# Mutating a minibinder against a LytTR-type domain

The starting design is a 90-residue minibinder that lays its fourth helix across its target, an HTH LytTR-type domain-containing protein from Fructilactobacillus lindneri.

Target: MKIYFNIKDSFIDPFVTINAKEKTKSLEELAVDIERITKQKLIYGYVDNQKFAIPLQEIIRFYTYQNIVYCKTDRQNYRIKQRIYQLNNLLSAKEFVQISSSEVVNLDYVKQFSLSKLGSYEVRLKNNEILFASRRFVQKIKRELI

Starting binder: MSEHEIEVVATVLQLSRAEAERWLRDPEARRAFGRRMLEFRDRSPEDLLIHFAFGARMAAARGYRLEFVLPDAESDDPERRSGGIVLTPL

A model of the two together, with the target as the first chain:
Amino acid sequence: MKIYFNIKDSFIDPFVTINAKEKTKSLEELAVDIERITKQKLIYGYVDNQKFAIPLQEIIRFYTYQNIVYCKTDRQNYRIKQRIYQLNNLLSAKEFVQISSSEVVNLDYVKQFSLSKLGSYEVRLKNNEILFASRRFVQKIKRELI
Amino acid sequence: MSEHEIEVVATVLQLSRAEAERWLRDPEARRAFGRRMLEFRDRSPEDLLIHFAFGARMAAARGYRLEFVLPDAESDDPERRSGGIVLTPL
């Protein structure tokens, strides 16, 4: 499929048109994906049974504590319904990276990555929290570079 | 050189702010950094690759492509002549 930009001052809001001989199932799935990508991204979290809509850009990290997944923001920690492995389908790999079986971090909040003299991989956040990356997940990040 | 660009270099290459500014301004600082990275590769090649891979992800999150390039003394581009680490806007 070829993509072209048609830029005119007369267009107030951007829009997408799919041009094809017929409307196929694969094109319908593409249209759904485009709508999902262009919508504001958020996730729902809970504090004391109160439901909150949390913009993904405000989430510093997701972590597991006692088999419950939480997301951390500057305001507070929220319980979320998703398991860590389900987050991969909801999150952009450009913005979030899983660094261990129990930790997903927002790359915009990462200040430093280092190997300690004890051989552990440390991820320092802008708030000076230190997270530990497992070798398995760091190897996955390395493979995705190539 | 913008404030954003300085912050990206400092974060991705794990330099102080002053070192990042010098890296951006001074081709010799870029060459020295590149030589240091190559020496580290010879001693700890896996650790360098892991460090670079994470750095590439951090750069991409900030709108930059991180590349390692070989020196090309005949290039018209000063960064290509010195080689090493190159950051390019996406």
């Amino acid at each position: 499929m070829k993509i072209y930009f048609n830029i005119k001052d007369s267009f107030i809001d951007p829009f997408v048109t799919i041009n094809a001989k017929e409307k196929t199932k694969s094109l319908e799935e593409l249209a759904v994906d485009i709508e999902r990508i262009t919508k504001q991204k958020l996730i729902y979290g809970y504090v004391d049974n109160q439901k909150f809509a949390i913009p993904l850009q405000e989430i510093i990290r997701f972590y597991t504590y006692q088999n419950i997944v939480y997301c951390k923001t500057d305001r507070q920690n929220y319980r979320i319904k998703q398991r860590i492995y389900q987050l991969n389908n909801l999150l952009s790999a450009k913005e979030f990276v899983q660094i261990s079986s129990s930790e997903v971090v927002n790359l915009d909040y990462v200040k430093q990555f280092s190997l300690s003299k004890l051989g552990s991989y440390e991820v320092r956040l802008k708030n000076n929290e230190i997270l530990f990356a497992s070798r398995r997940f760091v190897q996955k990040i390395k493979r995705e570079l190539i | 050189m913008s404030e954003h660009e300085i912050e990206v270099v400092a974060t991705v290459l794990q330099l102080s702010r002053a070192e990042a500014e010098r890296w951006l301004r001074d081709p010799e600082a870029r060459r020295a950094f590149g030589r240091r990275m190559l020496e580290f590769r010879d001693r700890s090649p896996e650790d360098l690759l892991i460090h670079f891979a994470f750095g590439a992800r951090m750069a991409a999150a900030r709108g930059y492509r991180l590349e390692f390039v070989l020196p090309d003394a005949e290039s018209d581009d000063p960064e290509r002549r010195s080689g090493g680490i190159v950051l390019t806007p996406l």

The binder's I50, A53 and F54 cover a mostly hydrophobic target surface that includes F113, V138 and I141. At one end of the helix, binder E46 meets target R135 and Q139; toward the other, binder R57 and R62 hydrogen-bond to target backbone.

All structures and binding changes here come from computation, not experiment. Each step mutates the binder and is compared with the baseline, the best design so far.

## Step 1: A53→N, R57→Q

With A53→N and R57→Q in place, predicted binding falls. In the baseline, A53 nestles against target I141, K142 and L145, while R57 bonds to the backbone of target A93 and F96 and pairs with E144. The variant has no reliable pose. Asparagine may be too polar and glutamine too short, but their effects can't be separated.

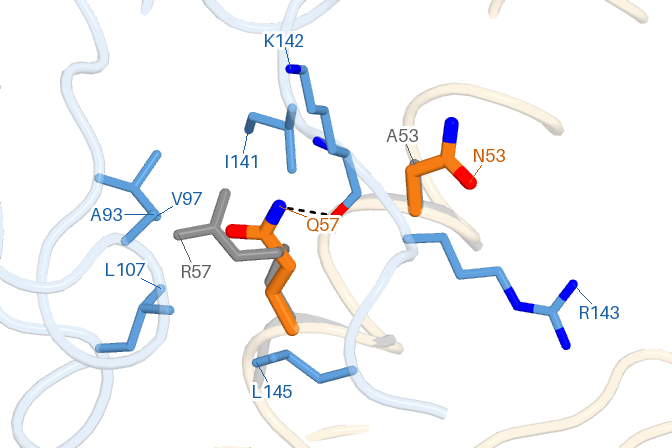
R57→Q and A53→N near target A93, V97, I141 and L145, with old side chains gray, new ones orange and target residues blue. Only one of the repeated predictions is pictured each time, with dashes for its possible hydrogen bonds; the text goes by what most predictions agree on, which may be fewer bonds.

## Step 2: E46→L, D47→Q, A53→E, F54→L

Against the baseline, this variant ranks lower for predicted binding, and its placement is uncertain. E46 loses the carboxylate that engaged target R135 and Q139, and D47, beside target L115, loses its charge. Position 53 brings a charge to a greasy spot, and F54 gives up the ring touching target L107, F113, V123 and I141. Any of these could matter.

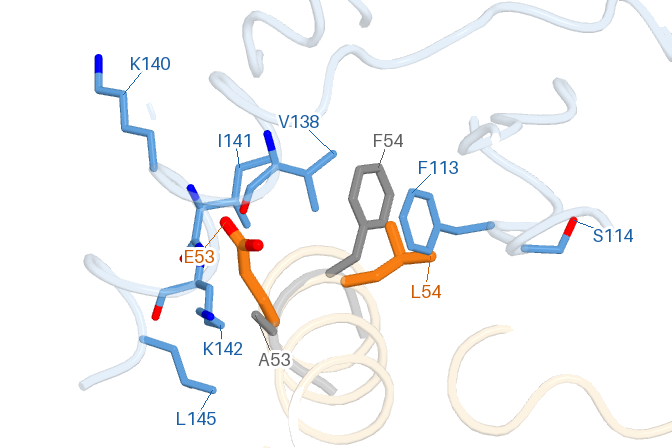
A53→E and F54→L laid onto the earlier pose, near target F113, V138, I141 and L145.

## Step 3: Q14→A, F52→H, A61→M, R62→M

These four mutations hurt computed binding, leaving no dependable pose. Alanine and methionine can't replace the side-chain hydrogen bonds that Q14 and R62 offer the target backbone, at F113 and at L107 and V110 respectively. F52, against target L145, also turns more polar, and A61, against L107, grows bulkier.

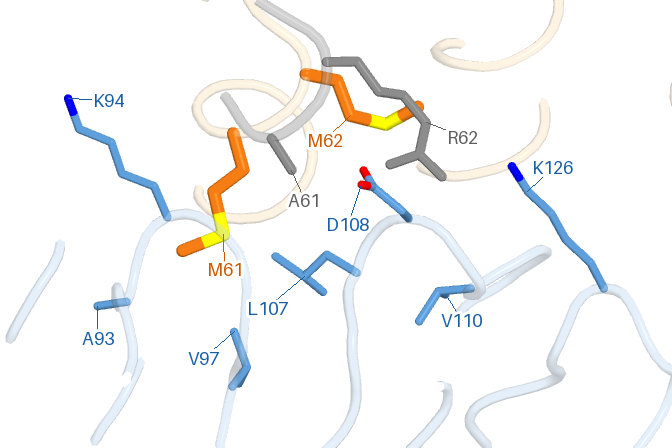
A61→M and R62→M near target L107, V110 and K126.

## Step 4: L49→E

The L49→E change seems to help predicted binding. Leucine only leans on target K142, whereas glutamate forms a salt bridge with it, and binder D47 gains a hydrogen bond to target Y121. Giving that lysine an acidic partner plausibly explains the gain. This becomes the baseline.

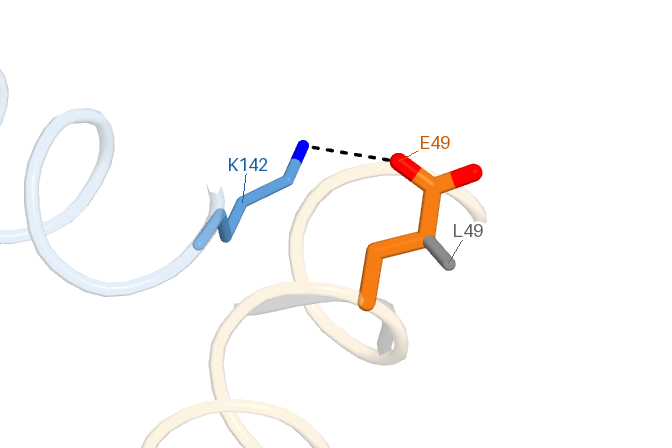
L49→E beside target K142.

## Step 5: E7→S, E46→H, D47→W, R57→F

With these mutations in place, modelled binding falls sharply. The baseline has a salt bridge from E7, in helix 1, to target K126, plus hydrogen bonds from E46 to target Q139, D47 to Y121 and R57 to backbone. All those side chains go at once, and no credible pose remains to show which mattered.

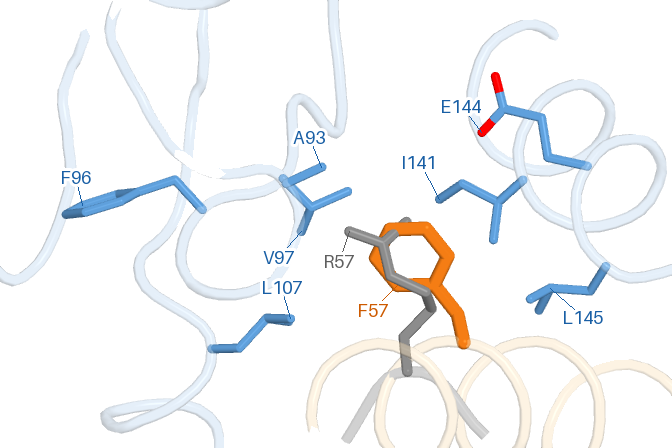
R57→F near target A93, F96, V97 and L107.

## Step 6: E46→D, E49→M

Compared with the baseline, the E46→D, E49→M variant ranks far higher for predicted binding. D46 keeps the hydrogen bond to target Q139 and takes over the K142 salt bridge, while M49 lies against that lysine. Binder I50 now touches K142 as A53 lets go, and F52 and A53 gain contact with target L145.

Lysine has a charged tip on a greasy stalk, and this pair appears to satisfy both, though neither mutation is tested alone. Both carry forward.

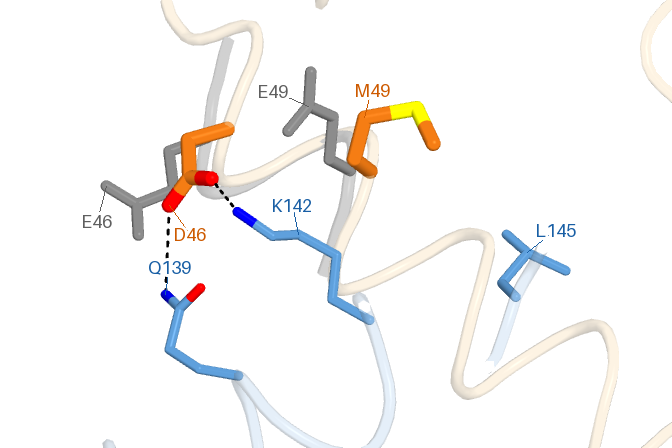
E46→D and E49→M with target Q139, K142 and L145.

## Step 7: E7→I, M49→R, R57→Q, R62→E

This set badly hurts computed binding, and the binder can't be placed with confidence. E7 only grazes target K126 in this baseline, but M49→R puts a positive charge by target K142, and both backbone-binding arginines disappear. Glutamate at 62 might suit nearby K126 electrostatically, yet it can't donate hydrogen bonds as arginine does.

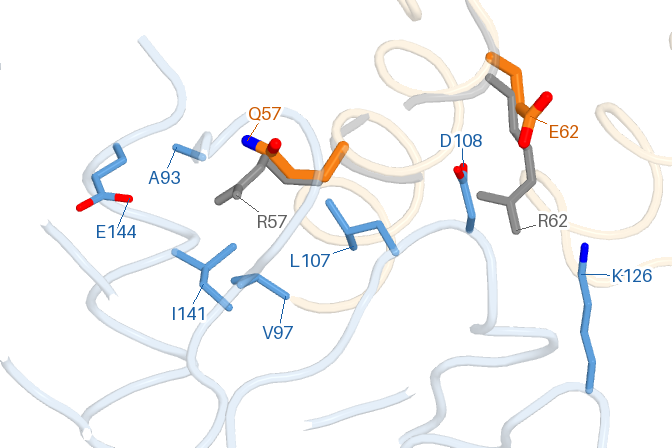
R57→Q and R62→E laid onto the earlier pose, near target A93, L107 and K126.

## Step 8: Q14→R

The Q14→R change seems to hurt predicted binding. In a binder loop, glutamine hydrogen-bonds to the backbone of target F113; arginine instead rests along Q112 and S114. On this baseline, the new contacts apparently don't repay the lost bond.

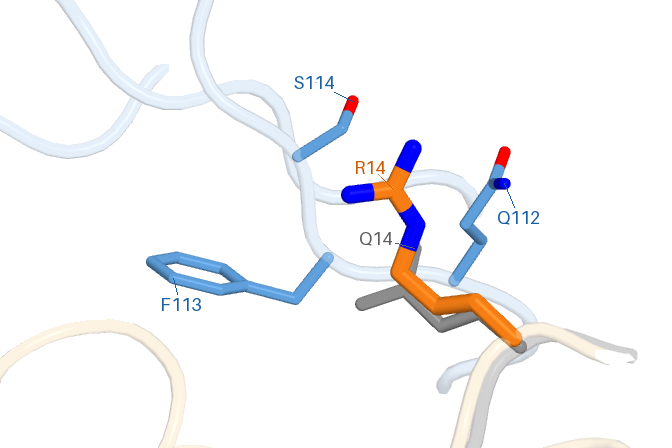
Q14→R beside target Q112, F113 and S114.

## Step 9: A53→D, A60→I

With A53→D and A60→I in place, predicted binding drops steeply, and no trustworthy pose emerges. A53 sits against target I141 and L145, where burying a carboxylate is probably costly. A60 has no consistent target contact, which makes aspartate the likelier cause, although isoleucine may contribute.

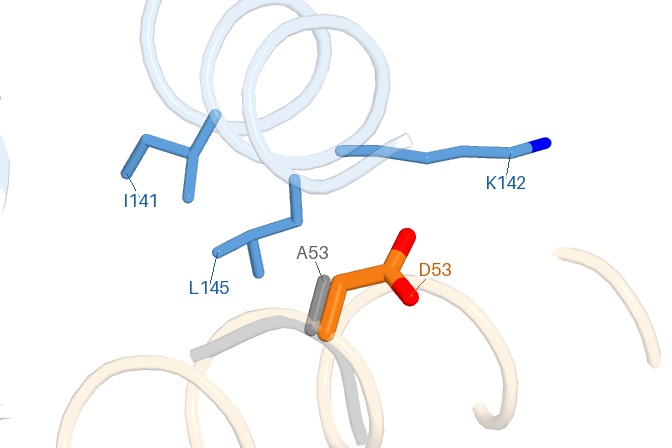
A53→D near target I141, K142 and L145.

## Step 10: F52→R, R57→L, M58→F, R62→H

Set against the baseline, this variant ranks far lower for modelled binding, with its position unresolved. Both arginines that grip target backbone are replaced. F52→R also brings charge to target L145, and M58→F puts a rigid ring where methionine touched V110. No single cause is isolated.

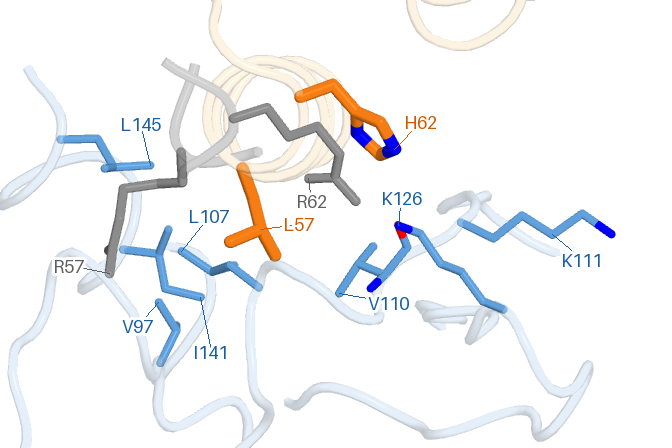
R57→L and R62→H near target V97, L107, V110 and K126.

## Step 11: R62→W

On its own, R62→W greatly hurts predicted binding and leaves no convincing pose. R62 hydrogen-bonds to the backbone of target L107 and V110, despite the like charge of nearby K126. Tryptophan removes that repulsion, but its stiff ring probably can't reproduce the bonds and may not fit.

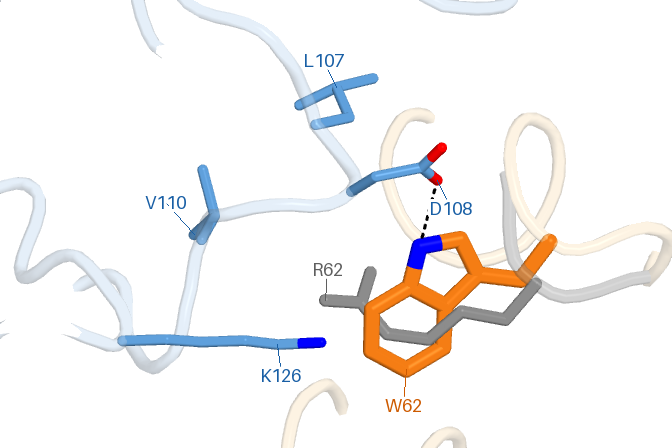
R62→W near target L107, D108, V110 and K126.

## Step 12: R57→W

The R57→W change seems to hurt computed binding severely, and the pose becomes uncertain. R57 lies along target V97 and L107 while bonding to the backbone of A93 and F96. Like the glutamine, phenylalanine and leucine tried earlier, tryptophan lacks arginine's long, flexible stalk tipped with hydrogen-bond donors, which this site appears to need.

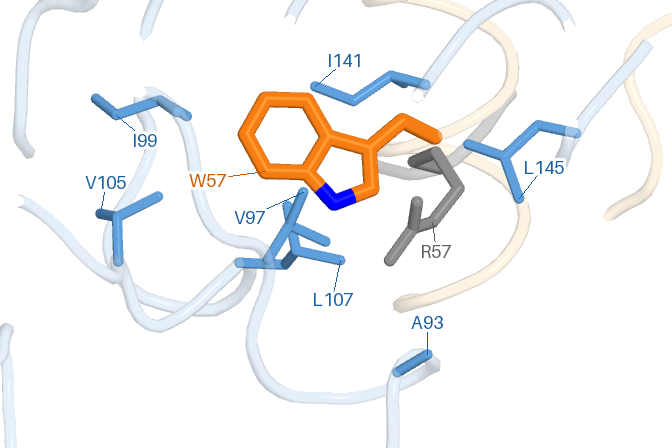
R57→W near target A93, V97, L107 and I141.

## Step 13: D46→S, D47→Y

With D46→S and D47→Y in place, predicted binding falls a long way. The binder adopts a different pose, with S46 just brushing target V97, I141 and L145, and Y47 skimming L145. D47 previously made only faint contact with target L115 and Y121, so losing D46's grip on Q139 and K142 is the more obvious suspect, though tyrosine's bulk could matter too.

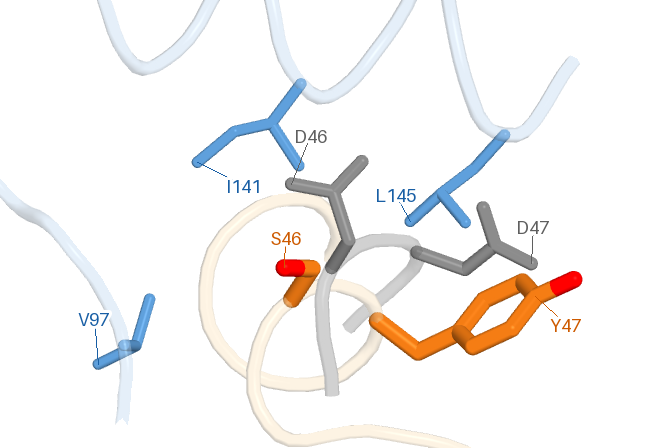
D46→S and D47→Y near target V97, I141 and L145, with the old binder laid onto the new pose.

## Step 14: H51→I

Next to the baseline, the H51→I variant ranks higher for predicted binding. Both side chains touch target F113, so the contacts alone don't explain it. A fully nonpolar residue may simply suit that ring better than histidine does. I51 joins the baseline.

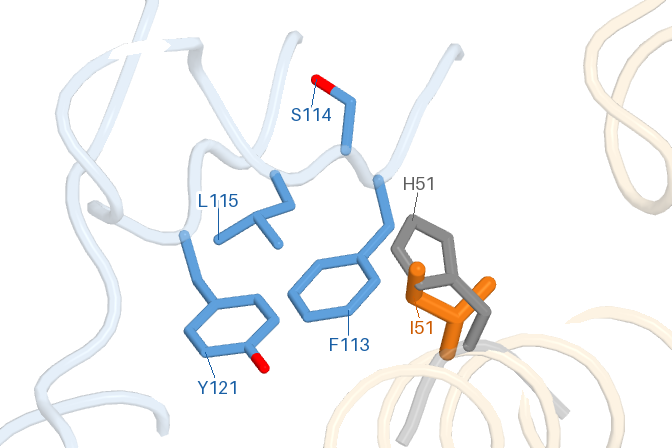
H51→I with target F113, S114, L115 and Y121.

## Step 15: Q14→R, D42→E, L48→F, I85→Y

Together, these mutations help computed binding. R14 gives up the backbone bond to target F113 and only lightly meets Q112, F113 and S114, while binder I51 gains contact with S114. Positions 42 (helix 3), 48 (helix 4) and 85 (strand 2) make no lasting target contact before or after.

The contacts leave the gain largely unexplained, and Q14→R alone was unfavorable on an earlier baseline, so no one mutation earns the credit. All four carry forward.

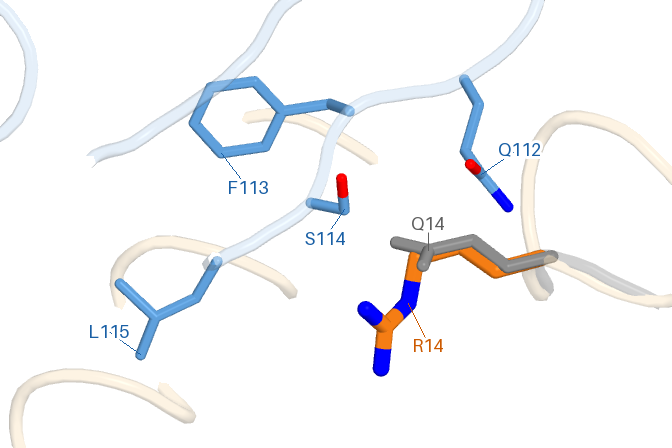
Q14→R near target Q112, F113, S114 and L115.

## Step 16: D46→L

The D46→L change seems to hurt predicted binding heavily, with no reliable pose left. Leucine is similar in shape to aspartate, but can neither hydrogen-bond to target Q139 nor pair with K142. This single mutation suggests that those polar contacts help anchor the helix.

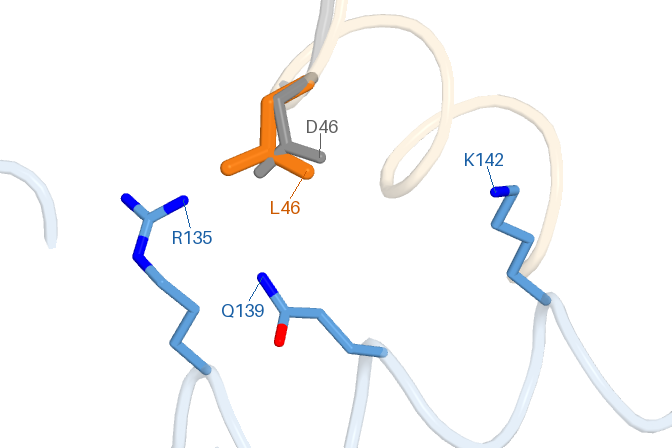
D46→L near target R135, Q139 and K142.

## The best design and what the target wants

The best design comes from step 15 and carries Q14→R, D42→E, E46→D, L48→F, L49→M, H51→I and I85→Y. It ranks far above the start for predicted binding, with a confidently modelled interface.

Final binder: MSEHEIEVVATVLRLSRAEAERWLRDPEARRAFGRRMLEFRERSPDDFMIIFAFGARMAAARGYRLEFVLPDAESDDPERRSGGYVLTPL

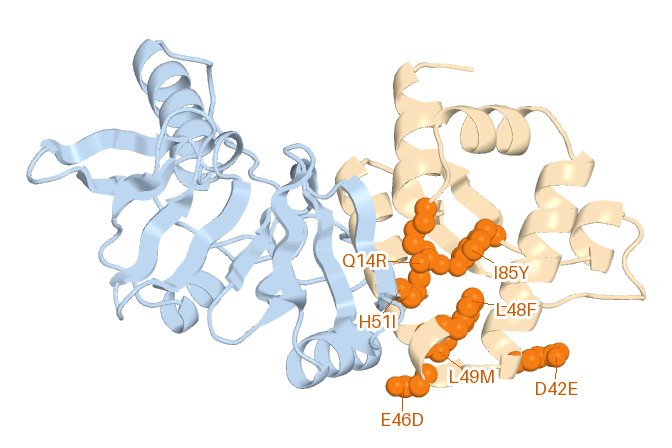
The final complex, with the target pale blue, the binder pale orange and side chains that differ from the start as orange spheres.

The predictions favor a helix with a hydrophobic middle and polar anchors at both ends. At one end, they favor binder D46 engaging target Q139 and K142, with M49 alongside the lysine. At the other, they favor arginines at 57 and 62, reaching the target backbone at A93 and F96 and at L107 and V110.

In between, they favor isoleucine over histidine at 51, against target F113. Binder I50, F52, A53 and F54 cover the surface around target F113, V138, I141 and L145, though none is tested alone. Every variant with a polar or charged residue at 53 fares worse, so alanine is the safer choice there.

The clearest things to avoid, going by these predictions, are losing the acid at 46 and trading either arginine for a bulky ring.